# Side-chain replacements in a nanobody against a bacterial endonuclease

The starting design is a 120-residue nanobody modelled against a bacterial endonuclease, whose sequence here may represent a single domain.

Target sequence: MVYWVYILFSVNAQKRYIGQTDDLDRRVREHNDPSHNTMKFTSKHPGPWVLVYSEQYETRSEAMRRERWFKSGRGRAWLDAQGIGRASPPGAD

Starting nanobody: QGQLVESGGGLVQPGGSLRLSCADAGDTFSTDSMAWYRQAPGKERELVARIFSVGFAYYADFVKGRFTISRDNAKSTLYLQMNSLKPEDTAMYYCARMTPSRSSPGRQYWGQGTRVTVSA

Predicted complex (target, then binder):
Amino acid sequence: MVYWVYILFSVNAQKRYIGQTDDLDRRVREHNDPSHNTMKFTSKHPGPWVLVYSEQYETRSEAMRRERWFKSGRGRAWLDAQGIGRASPPGAD
Amino acid sequence: QGQLVESGGGLVQPGGSLRLSCADAGDTFSTDSMAWYRQAPGKERELVARIFSVGFAYYADFVKGRFTISRDNAKSTLYLQMNSLKPEDTAMYYCARMTPSRSSPGRQYWGQGTRVTVSA
Repeated sequence: MVYWVYILFSVNAQKRYIGQTDDLDRRVREHNDPSHNTMKFTSKHPGPWVLVYSEQYETRSEAMRRERWFKSGRGRAWLDAQGIGRASPPGAD
Repeated sequence: QGQLVESGGGLVQPGGSLRLSCADAGDTFSTDSMAWYRQAPGKERELVARIFSVGFAYYADFVKGRFTISRDNAKSTLYLQMNSLKPEDTAMYYCARMTPSRSSPGRQYWGQGTRVTVSA
């Protein structure tokens, strides 16, 4: 069984979303289907939601731990350092 | 896997300019995010800039408006225009391609690098 930690970005919302799933293709479709999206965060902000990063794990536990890390301050800093799921400040000097 | 070939590095004085190029023989260039990373001797590889297929870009804080990442999809070529170069910009510069494919995790593919030396 394969488990995914994944990161979506919406240019229209200027927002990053971090998630975990066992079916990445279905989950990304759900995030982008306004008639069926019940996710609290991505349903409240405009799409489209673009997959910009993912990691595979053998266990749900590993994926959940990594998801929690990405949602932490250190994990967000790491994602920012890779340029994952954030736009540069406009007119960066 | 398509090969990434960097060029345009060299020796330049502080305050000078260089334009790096990265040719990508792969057929997914227009849909991938592309990036420049750099690695100075004894340091970890660090992101310089990333450009996404939807057109937005991200720059590391140290860039401070001095560098511009761009892409030409017709030529499958990534560019980095580097202006106001400083000695601390001395590093090997690598082109990277990331395919956020659902059948393949966000795996990066790397070129061989081009050397940039900024010295008085």

Residues are numbered sequentially along each chain, not by an antibody scheme. In the nanobody's CDR2 loop, Phe52 rests on target Val52, Phe56 on target Phe9, Val11 and Ala87, and Tyr58 on target Gly83 and Arg86. Target Gln82 meets framework Leu47, and its backbone hydrogen-bonds to binder Arg50. From CDR3, Met98 lies against target Tyr53.

All structures and changes in binding are computed, not measured. Each round alters the best design so far, called the parent.

1. Taken together, Phe56→Trp + Gly106→Ser may well bind the target far more tightly than the parent, by prediction. Trp56 offers a larger ring to target Phe9, Val11 and Ala87. Where Gly106 only grazed target Tyr53, Ser106 packs against it and hydrogen-bonds with the neighbouring strand residue Ser54, partly backbone to backbone. The pose shifts, and binder Pro105 reaches target Glu55. Neither replacement can be credited separately, and both enter the new parent.

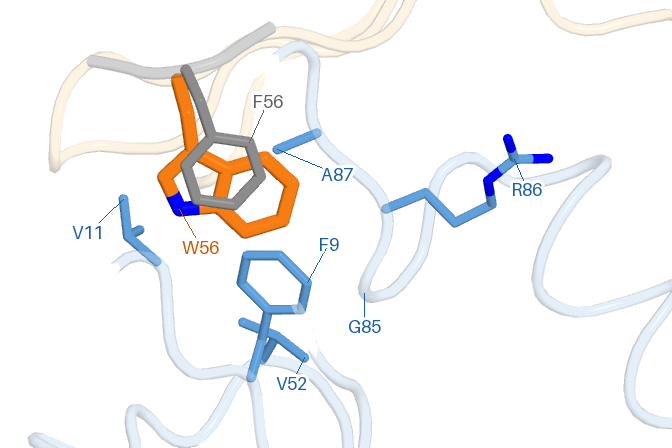
Phe56→Trp beside target Phe9, Val11 and Ala87, with the old side chain gray, the new one orange and target residues blue. Only one of the repeated predictions is pictured each time, with dashes for its possible hydrogen bonds; the description keeps to bonds found in a majority of the models.

2. Trp56→Phe + Tyr58→Asp is predicted to give a much worse binder. The parent's Tyr58 lies on target Gly83 and Arg86 and hydrogen-bonds to the Asp80 backbone. The variant has no reliable pose, perhaps because losing one ring and shrinking another removes too much packing surface. The parent stays.

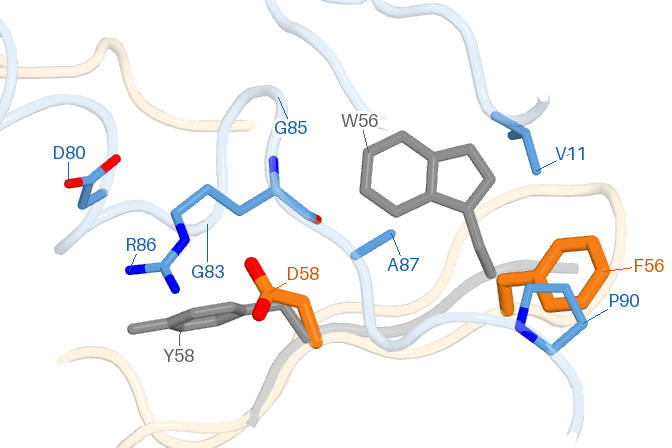
Trp56→Phe + Tyr58→Asp laid onto the parent's pose, near target Val11, Asp80 and Arg86.

3. Consider Ser104→Ile, which leaves predicted binding about the same. Either residue merely brushes target Trp4 and Ser54, so the added hydrophobic surface apparently finds little to cover. Serine is retained.

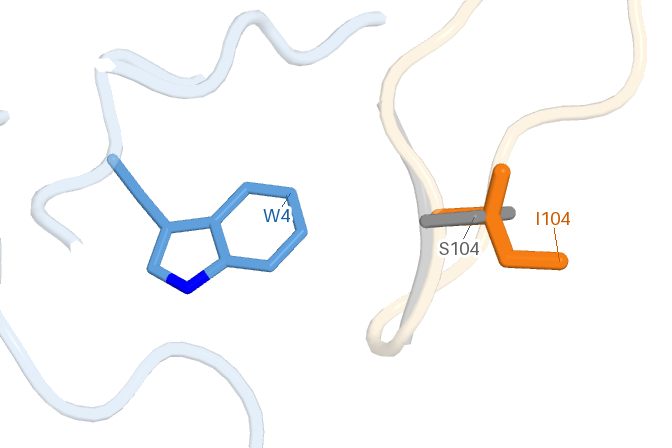
Ser104→Ile beside target Trp4.

4. For Pro105→Glu, computed affinity is far lower than the parent's. Proline sits against target Trp4, Glu55 and Gln56, whereas the variant cannot be placed with confidence. Repulsion between the new carboxylate and target Glu55 is a plausible cause. Proline stays.

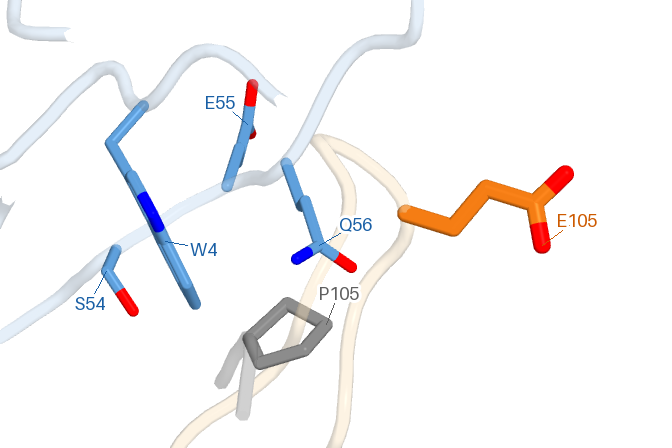
Pro105→Glu laid onto the parent's pose, near target Trp4, Glu55 and Gln56.

5. In the modelled complex, Ser106→Arg is a strongly affinity-reducing change. Serine fits closely against target Tyr53 and Ser54, where a long, charged side chain is probably hard to accommodate. No dependable pose emerges, and the replacement is dropped.

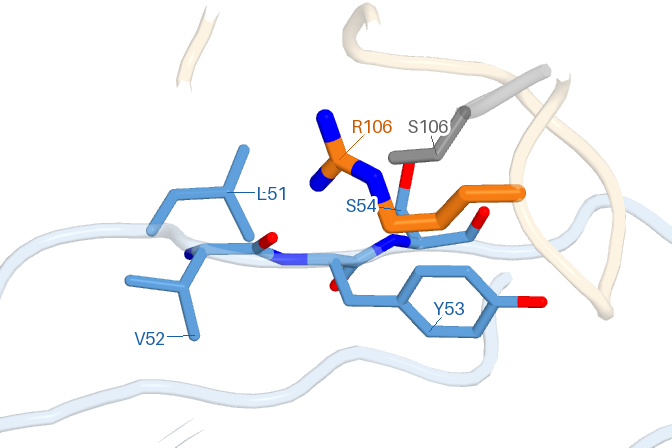
Ser106→Arg laid onto the parent's pose, along target Leu51 to Ser54.

6. As a pair, Tyr58→Arg + Pro100→Gly is expected to bind far less tightly than the parent. It removes both the ring lying on target Gly83 and Arg86 and the proline touching target Leu51 and Val52. The variant's placement is uncertain, and either loss could be responsible. Neither replacement is kept.

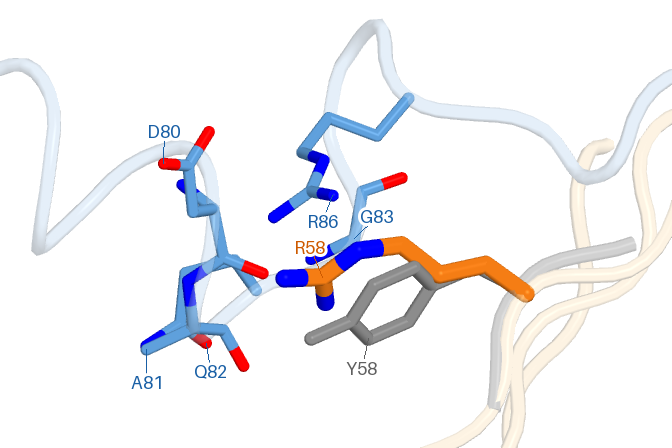
Tyr58→Arg laid onto the parent's pose, near target Asp80, Gly83 and Arg86.

7. Ser104→Tyr is probably neutral, according to the prediction. The ring only skims target Trp4, Ser54 and Gln56. Binder Pro105 loses its contact with target Trp4, and binder Ser106 a hydrogen bond to target Ser54, without evident cost. The parent is unchanged.

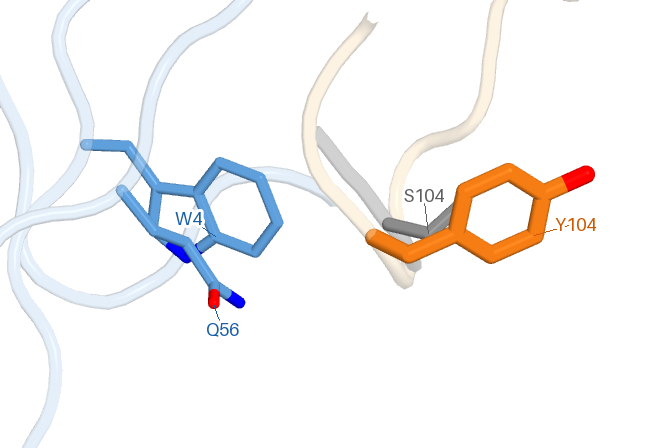
Ser104→Tyr beside target Trp4 and Gln56.

8. With Tyr58→Gln, predicted affinity falls far below the parent's, and no convincing pose is found. Glutamine can form hydrogen bonds but lacks the broad face that tyrosine presents to target Gly83 and Arg86. This single replacement suggests that the ring matters, and tyrosine stays.

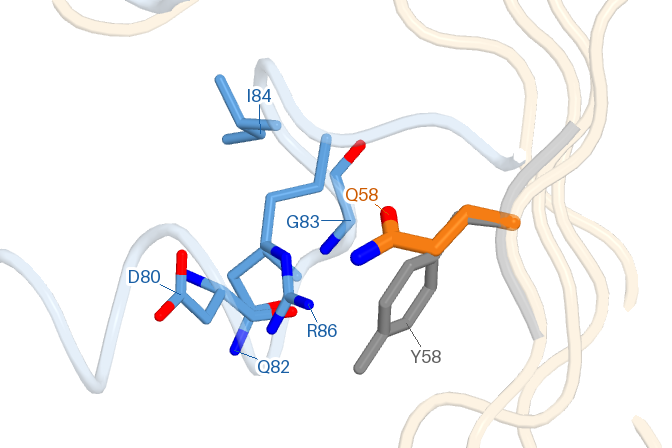
Tyr58→Gln laid onto the parent's pose, near target Asp80, Gly83 and Arg86.

9. For the modelled complex, Phe52→Tyr is an affinity-enhancing change. The ring still rests on target Val52, while the added hydroxyl hydrogen-bonds to the backbone of target Gly83 and Gly85, plausibly securing that loop. Binder Tyr58 also gains contact with target Ala87, and the backbone of binder Tyr59 bonds to target Ser88. This variant becomes the parent.

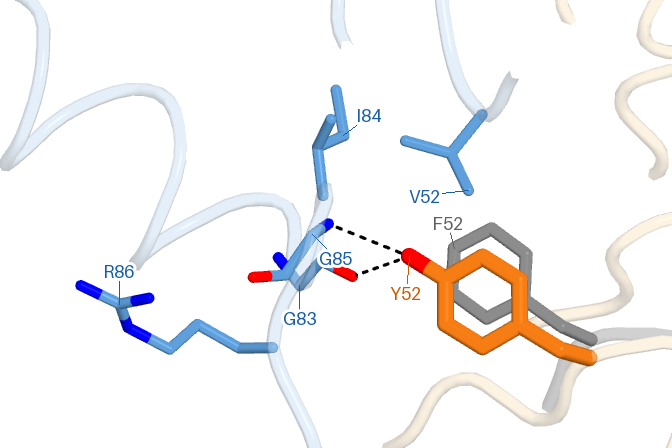
Phe52→Tyr beside target Val52, Gly83 and Gly85.

10. Taken together, Ser101→Met + Pro105→Tyr may well bind less tightly than the parent, as modelled. Met101 packs against target Leu51, which serine hardly reached, and its backbone bonds to target Ser54. Tyr105, however, gives up proline's contacts with target Trp4, Glu55 and Gln56, and binder Ser106 loses its backbone pairing with target Ser54. The losses seem to outweigh the gains, and the pair is discarded.

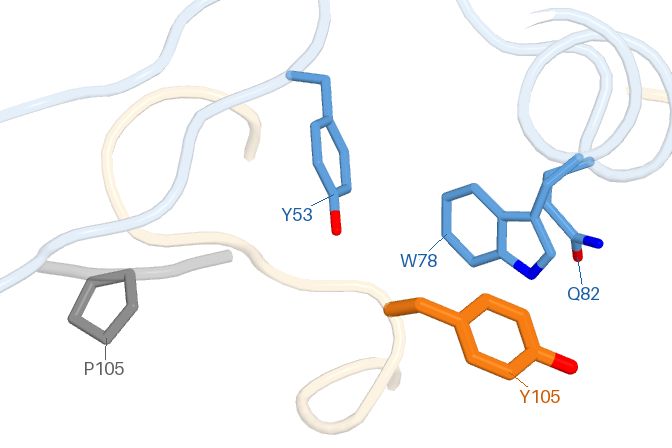
Pro105→Tyr near target Tyr53, Trp78 and Gln82, with the parent laid onto the new pose.

11. Tyr58→Ile + Met98→Ile is computed to give a much worse binder. Ile58 still touches target Arg86 and Ala87 but loses Gly83 and the hydrogen bond to Asp80. Ile98 meets target Ile84 instead of Tyr53, and framework Leu47 leaves target Ala81 and Gln82. New hydrogen bonds elsewhere apparently cannot compensate, so the parent stands.

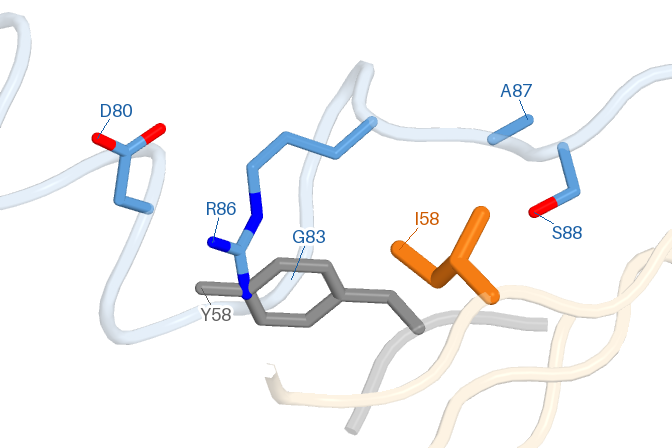
Tyr58→Ile beside target Asp80, Gly83, Arg86 and Ala87.

12. Consider Ala57→Val + Ser106→Gly, which hurts predicted binding. Binder position 57 keeps its backbone pairing with target Ser88. Gly106 trades serine's packing and its bonds with target Ser54 for backbone hydrogen bonds to Tyr53 and Glu55. That trade is the likelier cause, although valine is not tested alone. Both are set aside.

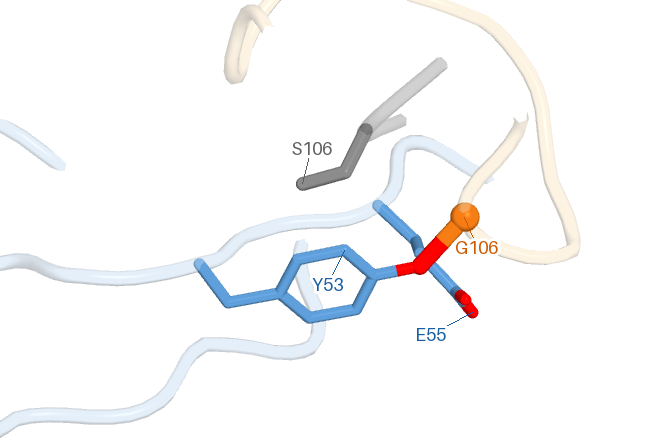
Ser106→Gly near target Tyr53 and Glu55, with the parent laid onto the new pose.

13. For Pro100→Ile, computed affinity is higher than the parent's. In this parent, proline scarcely reaches target Leu51, whereas isoleucine packs against both Leu51 and Val52. A branched hydrocarbon appears well matched to this hydrophobic stretch of strand. Ile100 is carried forward.

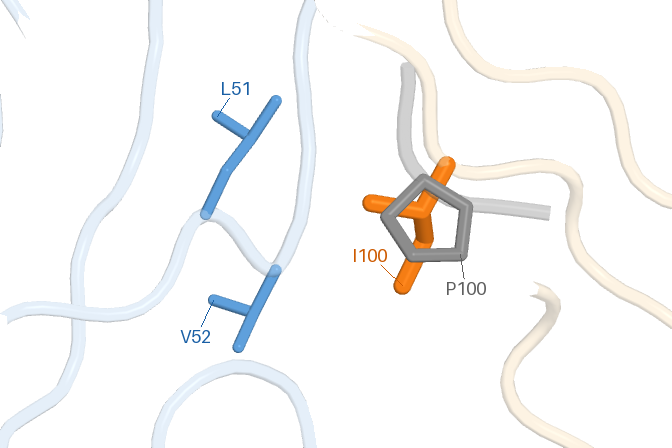
Pro100→Ile beside target Leu51 and Val52.

14. In the modelled complex, Tyr52→Phe + Ser106→Glu greatly reduces affinity. Phe52 lacks the hydroxyl that bonded to target Gly83 and Gly85, and Glu106 abandons target Tyr53 and Ser54 without finding a stable partner. The pose shifts, and binder Ile100 loses target Val52. Both loops seem to lose their hold, and the parent is retained.

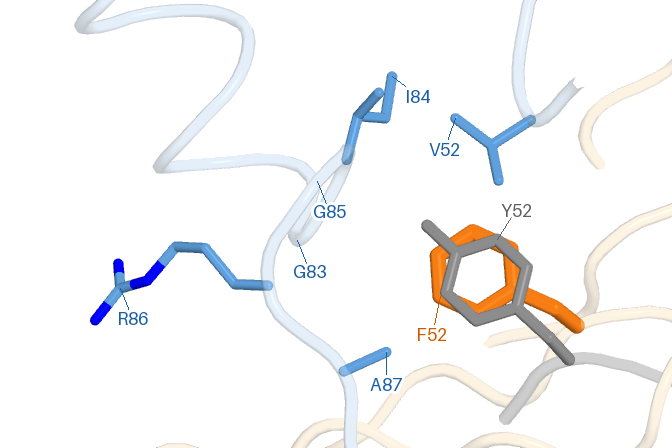
Tyr52→Phe beside target Val52, Gly83, Gly85 and Ala87.

15. Taken alone, Ser106→Phe is expected to bind less tightly than the parent. Phenylalanine spreads along target Leu51 to Ser54 but makes none of serine's hydrogen bonds, and binder Met98 and Pro105 lose some packing. Broader contact here seems a poor substitute for a close polar fit. Serine stays.

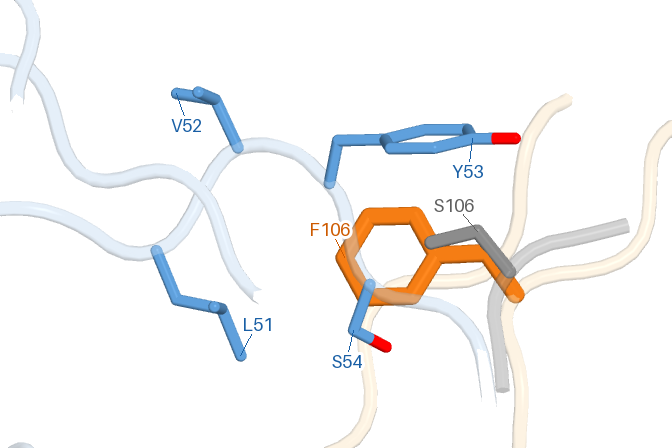
Ser106→Phe along target Leu51, Val52, Tyr53 and Ser54.

16. Pro105→Gln is predicted to be a neutral change. Glutamine loses target Trp4, keeps Glu55 and Gln56, and adds hydrogen bonds with Gln56. Since it resembles glutamate in size, its tolerance supports charge as the problem in round 4. The parent keeps proline.

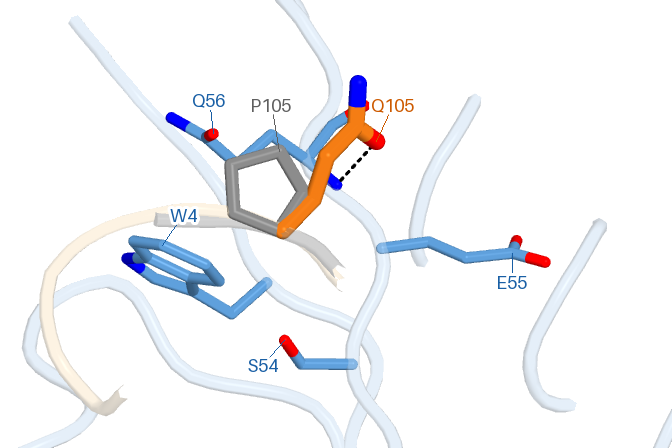
Pro105→Gln beside target Trp4, Glu55 and Gln56.

17. Consider Tyr52→Phe + Ser106→Val, which weakens predicted binding. Phe52 again forfeits the bonds to target Gly83 and Gly85. Val106 preserves packing on target Tyr53 and backbone pairing with Ser54, though not serine's other hydrogen bonds. That partial fit may explain why the loss is smaller than in round 14. Neither replacement is adopted.

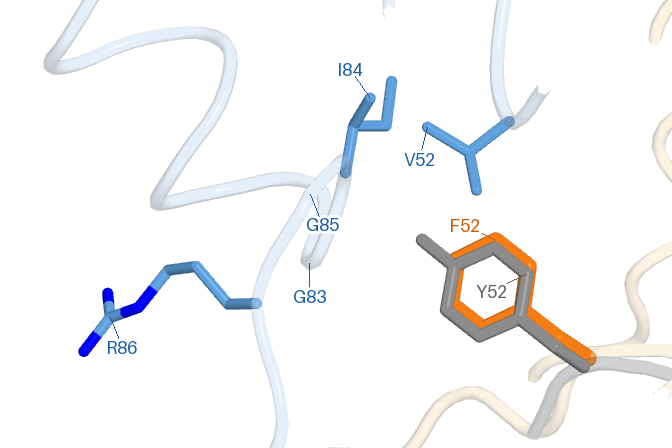
Tyr52→Phe beside target Val52, Gly83 and Gly85.

18. With Ser101→Lys, computed affinity is similar to the parent's. Both residues make only glancing contact with target Leu24, Leu51 and Ser54, so the charge probably remains in solvent. Binder Met98 loses target Ile84 with no clear penalty. The parent stays.

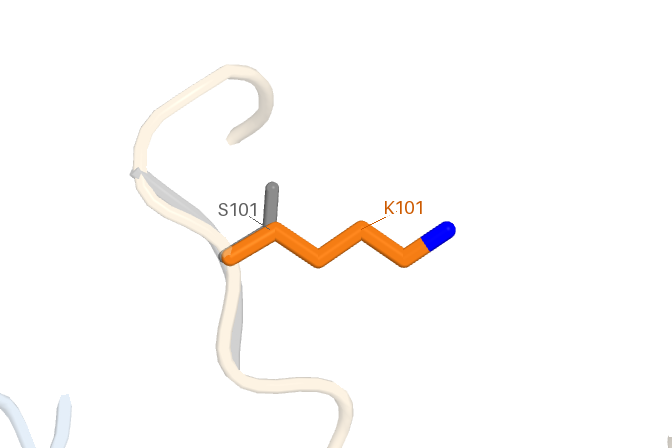
Ser101→Lys, with no target residue near enough to be drawn.

19. For the modelled complex, Pro105→Phe is affinity-neutral. The ring retains contact with target Glu55 and Gln56 but not Trp4, while the backbone of binder Ser104 gains a hydrogen bond to target Ser54. These differences may offset each other, and proline remains.

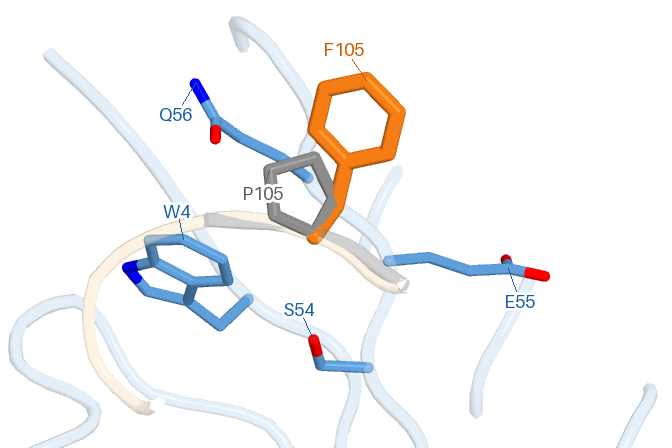
Pro105→Phe beside target Trp4, Ser54, Glu55 and Gln56.

The best design is the parent established in round 13. It carries Phe52→Tyr + Phe56→Trp + Pro100→Ile + Gly106→Ser, has a confidently modelled interface, and is predicted to bind far better than the starting design.

Final nanobody: QGQLVESGGGLVQPGGSLRLSCADAGDTFSTDSMAWYRQAPGKERELVARIYSVGWAYYADFVKGRFTISRDNAKSTLYLQMNSLKPEDTAMYYCARMTISRSSPSRQYWGQGTRVTVSA

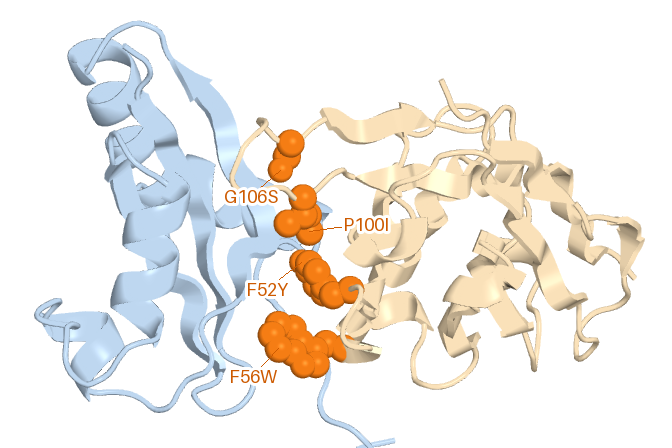
The whole final complex, with the target pale blue, the binder pale orange and side chains that differ from the start as orange spheres.

The predictions favor a binder that holds both the target's Gly83–Ser88 loop and its Val50–Gln56 strand. On the loop, they favor tyrosine at binder position 52, whose hydroxyl reaches the target backbone, and tyrosine at 58 for its broad packing face. Binder Trp56 covers target Phe9, Val11 and Val50, although its benefit is never isolated. Support comes from the backbone of binder Ala57 and Tyr59 at target Ser88, from binder Tyr37, Leu47 and Arg50 around target Gln82, and from a salt bridge between binder Arg102 and target Asp25.

Along the strand, where binder Met98 also packs, the predictions favor hydrophobic isoleucine at binder position 100 and small, hydrogen-bonding serine at 106. Positions 101 and 104 are indifferent to the single replacements tried, and 105 accepts proline, glutamine or phenylalanine. The changes to avoid are a negative charge at 105, a bulky or charged side chain at 106, and the loss of tyrosine at either 52 or 58.